# Side-chain changes in a minibinder against an activator of HSP90 ATPase

The binder covers a surface made of helices, strand residues and exposed loops on a Bacteroidota protein, the activator of HSP90 ATPase. All structures and binding effects described here are computed and have yet to be confirmed by experiment.

Target sequence: MQNEIKQTWSFPQPPQEVWEYLTKPDLLEQWLGKTDFQPTVGHKFRFVSPYCNDSYCEVLEVVPFTRLSFSWQKRSLKDDKPFNSKVVWTLVPKPNGTELQLVHNGFTALEDLDGHDKGWIACAKQLEELLNTVES

Starting design, a 90-residue minibinder: HDDDEEREERVNREIRRLIIILFDVLRFLKRRGVSDEDLREIVRGGIDLIVEYLSKENPDISREEIRSMVRVAFFYTDWEFKILERRDNN

Computed backbone of the complex, before any changes:
């Protein structure tokens, strides 16, 4: 079974601008969810949902404008038991903007892998729409 | 089998339609002040009802498989809807 998600998304903005959408709570809320994120290693934070359980997270690595890693604890869609996973966002400069490389690993159930893969796709499409609108 | 793949795609489209309806109800109730605890109970009941309905309509797909499909669809649709709810409320 594949136990990780890998997605690649492209934006016309430079890495410094995309980084703000990954690290500022008011910008994260526009595409991913309500959060108390701060870009400080060891900071514990959540992504909040009124209809599903929250995601409980801790910042693991911050390399400004380049890479952000955090843990992701959620209850499994399979058995409602907590499972731990890791999210890594990497920004790669490109001639016409920035590539976001998303890796999310640590899945043990197909339901959680599939749900999160589709969840990241849904949210990344919102981020694309947001950033294309700002570019005007 | 090609027929199995087409049936799964049809069932997934039906699931998505039913999940969107459930989220419309949840959004309405939330705006009327229904508590998060009560909303989560409605989610549980709504998912159970959708699973039961689709199992009767699709007897050649196990209830467990339909339940997995519904729970996954609800999960990722929640990601999409929480963004849309923020924009609609502002």
């Amino acid at each position: 079974m594949q136990n990780e998600i890998k997605q690649t998304w492209s934006f016309p903005q430079p890495p410094q601008e995309v980084w703000e959408y990954l690290t500022k709570p008011d910008l994260l809320e526009q595409w991913l969810g309500k959060t108390d994120f701060q870009p400080t290693v060891g900071h514990k934070f959540r992504f909040v949902s009124p209809y599903c359980n929250d995601s409980y997270c801790e910042v693991l690595e911050v390399v400004p404008f380049t890479r952000l890693s955090f843990s992701w604890q959620k209850r499994s869609l399979k058995d409602d038991k907590p499972f731990n996973s890791k999210v890594v966002w990497t920004l790669v400069p490109k001639p016409n903007g920035t590539e976001l490389q998303l890796v999310h690993n640590g899945f043990t159930a197909l339901e959680d892998l599939d749900g999160h893969d589709k969840g990241w796709i849904a949210c990344a499409k919102q981020l694309e729409e947001l950033l294309n609108t700002v570019e005007s | 089998h090609d027929d199995d793949e087409e049936r799964e795609e049809r069932v997934n489209r039906e699931i998505r339609r039913l999940i969107i309806i459930l989220f419309d109800v949840l959004r309405f109730l939330k705006r009327r002040g229904v508590s998060d605890e009560d909303l989560r109970e409605i989610v549980r009941g709504g998912i159970d009802l959708i699973v039961e309905y689709l199992s009767k309509e699709n007897p050649d797909i196990s209830r467990e498989e339909i339940r997995s499909m519904v729970r996954v669809a609800f999960f990722y649709t929640d990601w999409e809807f929480k963004i849309l709810e923020r924009r609609d409320n502002n």

The binder's third helix supplies most of the interface. Its W79 lies among target L32, W72, H116, G119, W120 and C123, with binder F75 nearby against target K74, L77, G115 and H116. All three binder helices meet the target loop from S49 to C52, chiefly at Y51. Mutations always refer to the binder, and each trial is compared with the current lead, initially the starting design.

## Trial 1. L39W, Y76R and R86Q

With L39W, Y76R and R86Q, predicted binding is greatly impaired. W39 still rests on target Y51, but R76 brings a positive charge beside target K118, and Q86 gives up the salt bridge to target E29. Binder W79 also loses target L32 and H116. Charge repulsion may contribute, although its share cannot be separated.

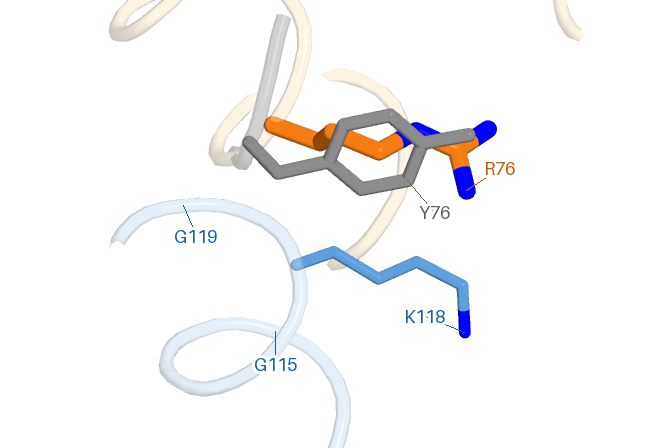
Y76R near target G115, K118 and G119, with the old side chain gray, the new one orange and target residues blue. These views use one predicted model apiece and draw its polar contacts as dashes; a bond that most other predictions lack is treated as absent in the text.

## Trial 2. V72T and D78S

V72T and D78S leave the design a weaker binder in the prediction. Both lie in the third helix. T72 trades valine's contacts with target E111 and D114 for L77, while the short S78 loses the hydrogen bond to target S49 and only grazes C52. Either change could be responsible.

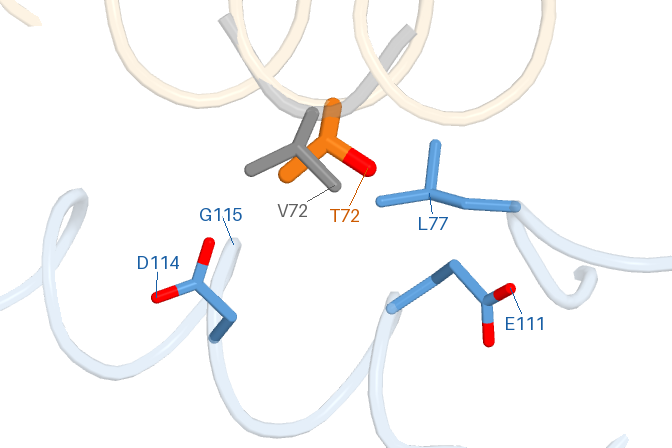
V72T with target L77, E111, D114 and G115.

## Trial 3. V72Y and I83Y

For V72Y with I83Y, the computed verdict is strongly unfavorable. Y72 hydrogen-bonds to target D114 and K118, and Y83 to E129, but position 83 no longer touches target Q30, W31 or L32. Binder W79 loses target W72, H116 and W120. The bulky rings may gain their polar contacts at the cost of seating this tryptophan.

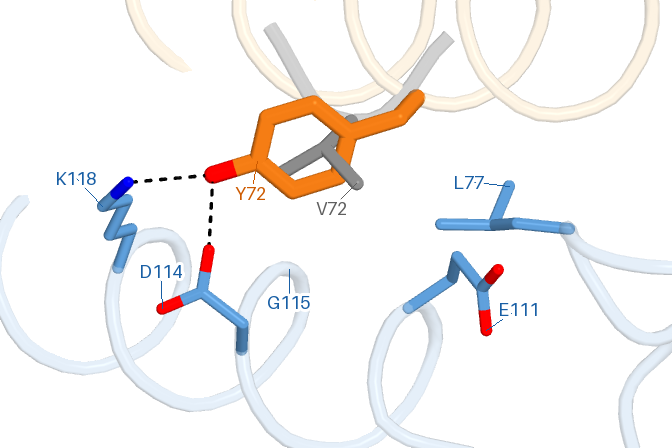
V72Y with target L77, E111, D114, G115 and K118.

## Trial 4. L26F and V72Y

Predicted binding by the L26F, V72Y variant trails the current lead by far. Both mutations enlarge aliphatic residues, one facing target Y51 from the first helix and one facing E111 and D114. Crowding is plausible, but no reliable arrangement of the complex emerges to show it.

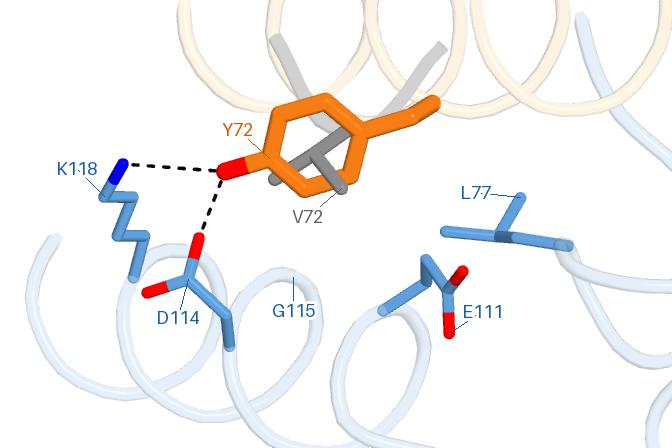
V72Y shown alongside target L77, E111, D114, G115 and K118.

## Trial 5. R40K, V72M and Y76W

If R40K, V72M and Y76W are introduced, binding is expected to weaken sharply. In the current lead, R40 of the second helix hydrogen-bonds to the backbone of target S49, P50 and C52, a spread that lysine is less suited to cover. The other mutations add bulk near target D114 and K118. The variant's placement is too uncertain to assign a cause.

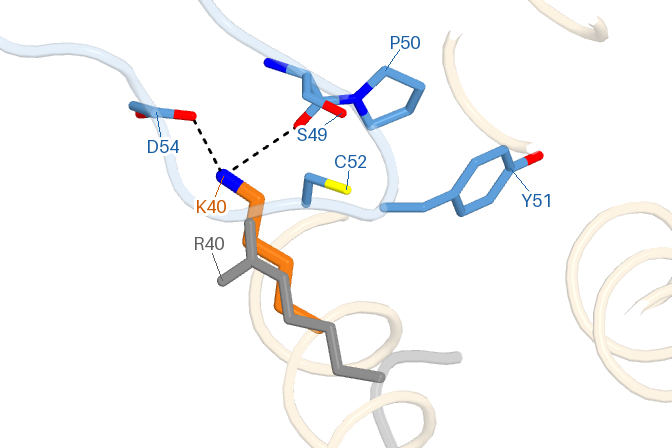
R40K with target S49, P50, Y51, C52 and D54.

## Trial 6. W79P and E85M

The changes W79P and E85M bring a steep decline in predicted binding. The complex cannot be modelled with confidence, so the explanation rests on chemistry. Proline removes the ring lying against target W72 and W120 and tends to break helices, while methionine cannot replace glutamate's hydrogen bond to target Y51.

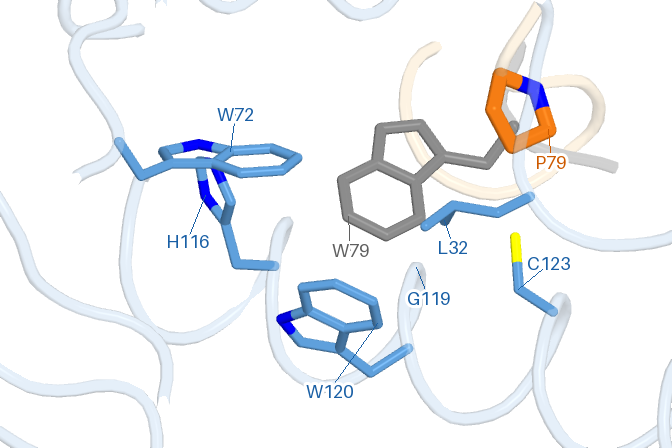
W79P, laid onto the earlier design's pose, with target L32, W72, H116, G119, W120 and C123.

## Trial 7. V72A, K82F and R86H

The V72A, K82F, R86H variant is severely impaired in predicted binding. Alanine offers less surface to target E111 and D114, phenylalanine replaces a lysine that only brushes target L32 and V48, and histidine is a poor salt-bridge partner for target E29. With no trustworthy binding geometry, their effects remain unresolved.

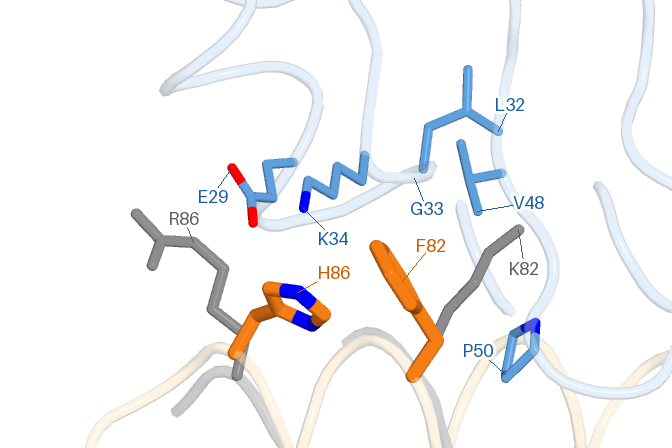
K82F and R86H with target E29, L32, G33, K34, V48 and P50.

## Trial 8. R40K, E80F and R87V

R40K, E80F and R87V yield a binder predicted to be weaker. K40 forms a salt bridge with target D54, but of arginine's backbone partners it keeps only S49. F80 and V87 make no lasting contact, forfeiting the packing on target A122 and the hydrogen bond to Q126. The new ion pair apparently does not offset these losses.

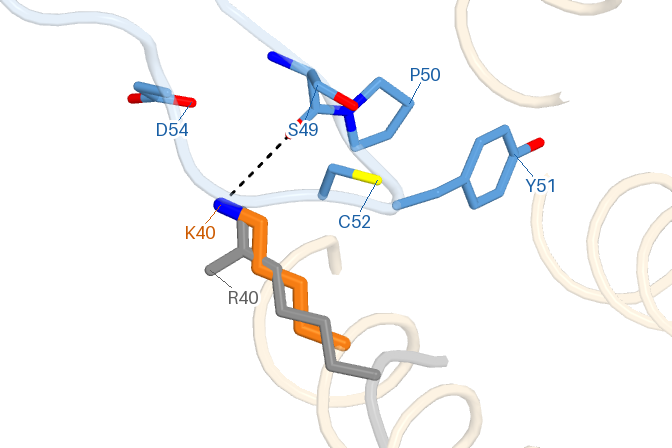
R40K beside target S49, P50, Y51, C52 and D54.

## Trial 9. D36L, R40W and W79Y

The computed assessment of D36L, R40W and W79Y is highly unfavorable, and the binder's position is uncertain. D36 only skims target P50, but the other mutations replace well-connected residues. Tryptophan probably cannot reproduce the hydrogen bonds of R40 to the target loop, and tyrosine may fill the space by target W120 less completely.

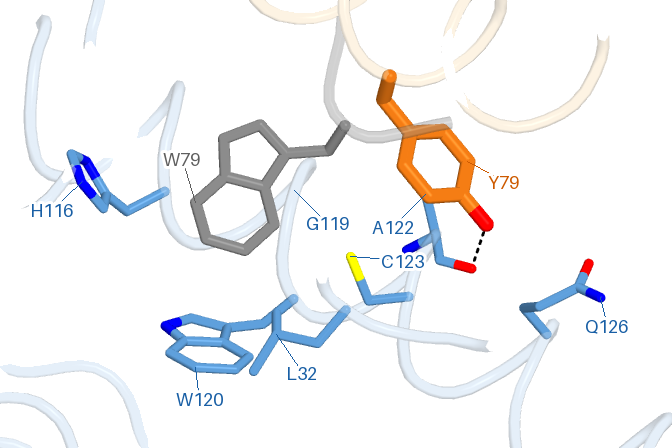
W79Y with target L32, H116, G119, W120, A122, C123 and Q126.

## Trial 10. L26F, R40Y and D78E

With L26F, R40Y and D78E, modelled binding falls far short of the current lead. F26 reaches target P50 as well as Y51, and E78 preserves the hydrogen bond to S49. Y40, however, merely leans on target C52, without arginine's backbone bonds, and binder F74 loses C52. Added aromatic surface seems a poor substitute for those polar links.

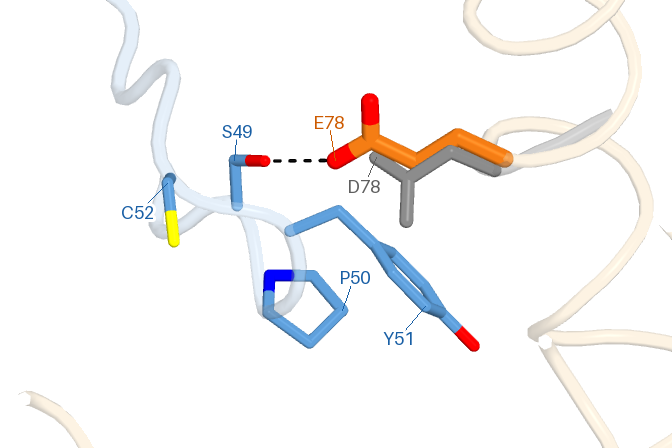
D78E with target S49, P50, Y51 and C52.

## Trial 11. V43T and R71F

Introducing V43T and R71F is expected to weaken binding greatly. Binder V43 hardly meets target Y51, whereas R71 lies along target L77, hydrogen-bonds to its backbone and pairs with target D80. Phenylalanine can supply neither polar interaction, which makes it the likelier cause, though the variant gives no dependable structure.

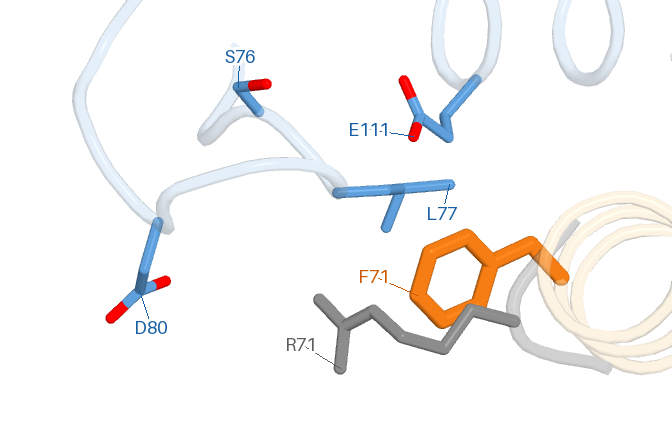
R71F with target S76, L77, D80 and E111.

## Trial 12. K30V and Y76N

The outcome of K30V with Y76N is a large predicted decline. V30 contacts target Y51 instead of P50, and the small N76 scarcely reaches target K118, where tyrosine rested. The binder shifts, separating its S68 from target E111 and its W79 from target W72. The tyrosine ring may help hold the third helix in place.

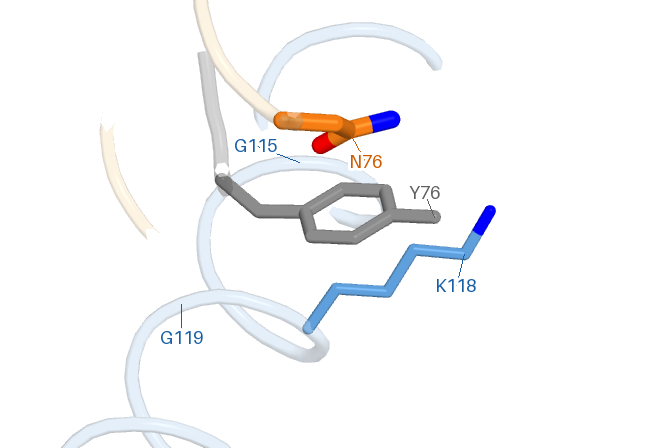
Y76N with target G115, K118 and G119.

## Trial 13. R40M and F75L

Predicted binding is heavily impaired by R40M and F75L. Methionine cannot donate hydrogen bonds to the target loop, and leucine offers less surface than the ring spanning target K74, L77, G115 and H116. Both explanations are tentative because the binder finds no convincing position.

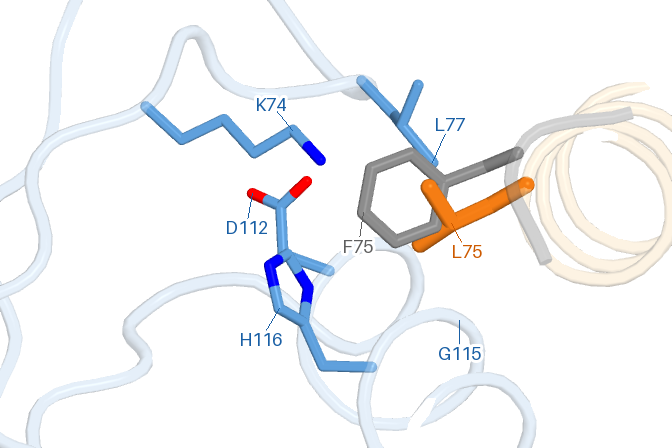
F75L with target K74, L77, D112, G115 and H116.

## Trial 14. R7L, D78S and F81V

R7L, D78S and F81V make a stronger binder in the prediction, and this variant becomes the current lead. The mutated residues' own contacts do not explain why: L7 stays clear of the target, S78 loses the bond to target S49, and V81 only brushes Y51. Elsewhere, binder R40 and R87 gain salt bridges to target D54 and E129, although binder W79 loses target L32. Smaller side chains may let the helix settle differently. D78S also appears in trial 2, so its own effect remains unknown.

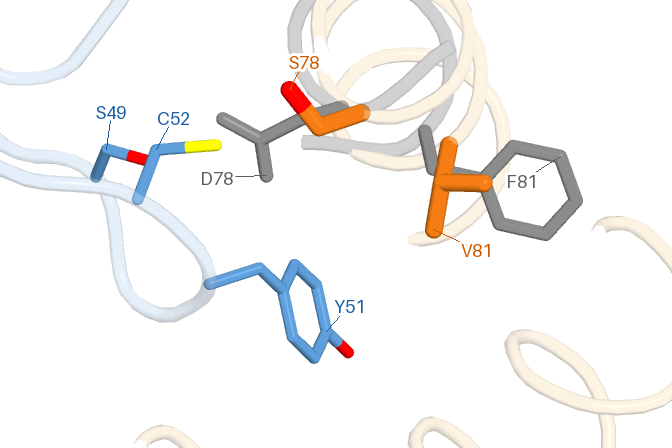
D78S and F81V with target S49, Y51 and C52.

## Trial 15. K82R and R86W

For K82R with R86W, the computed verdict is favorable, and both are carried forward into the current lead. Where K82 touches only target G33, R82 also lies against L32 and hydrogen-bonds to the backbone of E29, W31 and L32. W86 gives up contact with target E29 and a backbone bond to Q30, but spans Q30 and L130. Binder I83 gains target A122. Arginine's multiple donors and tryptophan's broad face plausibly suit this end of the site, though neither is tested alone.

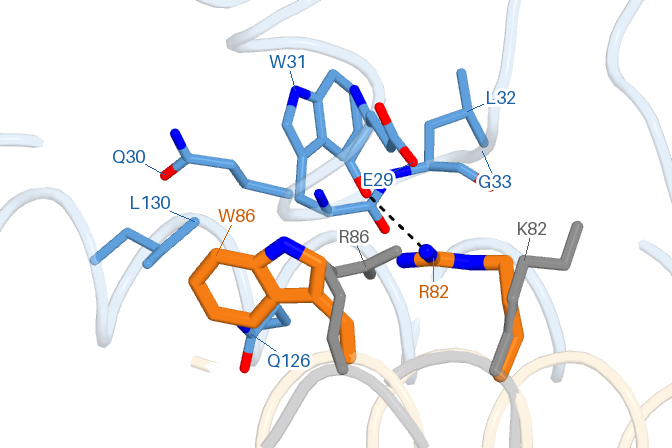
K82R and R86W with target E29, Q30, W31, L32, G33, Q126 and L130.

## Trial 16. I83R and W86R

The I83R, W86R variant is predicted to bind far less well than the current lead. R83 leaves target A122 and C123 and forms a salt bridge with E129, while binder R87 loses its bonds to Q126 and E129. R86 makes only glancing contact where tryptophan covered target Q30 and L130. Nonpolar packing appears to be traded for competing charges.

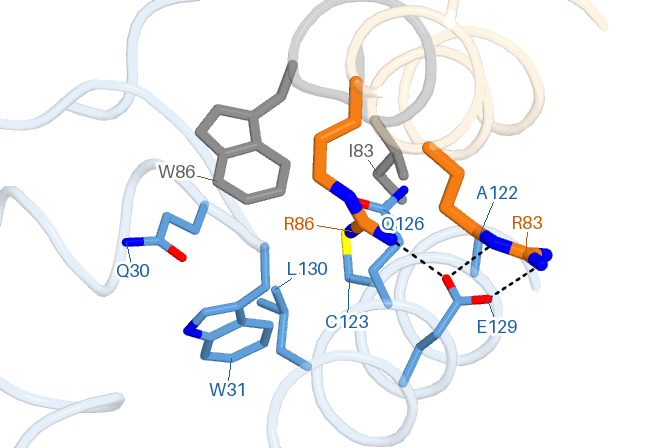
I83R and W86R with target Q30, W31, A122, C123, Q126, E129 and L130.

## Trial 17. Y76E, I83R and W86R

If Y76E, I83R and W86R are introduced, binding is expected to drop steeply. E76 pairs with target K118 but sits near the like-charged D114. R83 retains only a salt bridge to target E129, and R86 moves from L130 toward W31 and Q126. Binder R67 and R71 lose their salt bridges to target D80. Adding the glutamate does not rescue the mutations of trial 16.

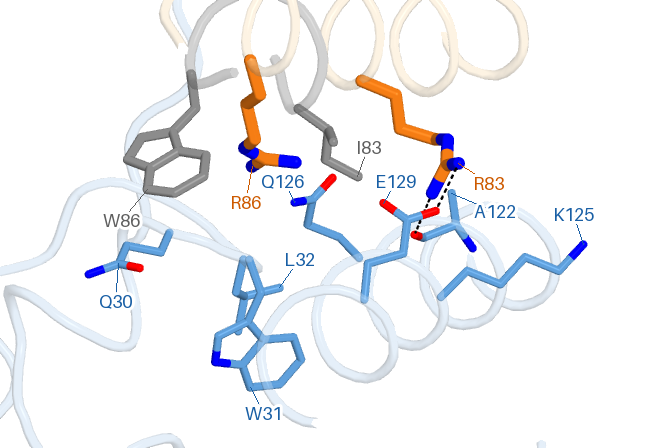
W86R and I83R with target Q30, W31, L32, A122, K125, Q126 and E129.

## What the predictions favor

The best design is that of trial 15, carrying R7L, D78S, F81V, K82R and R86W. It is predicted to bind far better than the starting design, with a confidently modelled interface.

Final design: HDDDEELEERVNREIRRLIIILFDVLRFLKRRGVSDEDLREIVRGGIDLIVEYLSKENPDISREEIRSMVRVAFFYTSWEVRILEWRDNN

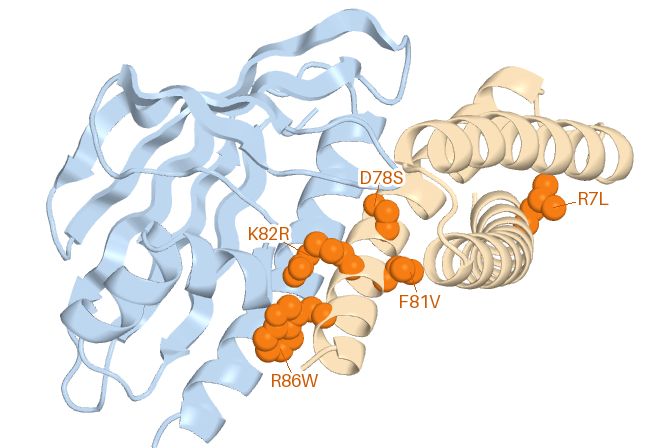
The final complex, with the target pale blue, the binder pale orange and side chains that differ from the start as orange spheres.

Because mutations come in groups, the preference at any single position is an inference. The predictions favor an aromatic center on the binder's third helix: W79 against target W72, H116 and W120, F75 against L77 and H116, and Y76 against K118. Compact aliphatic residues suit binder positions 72 and 83, and tryptophan at 86 extends the packing to target L130. Target Y51 is enclosed by binder F23, L26 and F74, with a hydrogen bond from binder E85.

Around this center, the models favor arginines that reach target backbone or acidic groups. Binder R40 engages target S49, C52 and D54, R71 engages L77 and D80, R82 the backbone of E29, W31 and L32, and R87 both Q126 and E129. Small residues are accommodated at binder positions 78 and 81.

The changes to avoid, on these predictions, are replacing the central aromatics, exchanging these arginines for nonpolar or aromatic residues, enlarging position 72, and placing charge at 76 or 83. A new salt bridge or hydrogen bond is no assurance of better predicted binding when established packing is lost with it.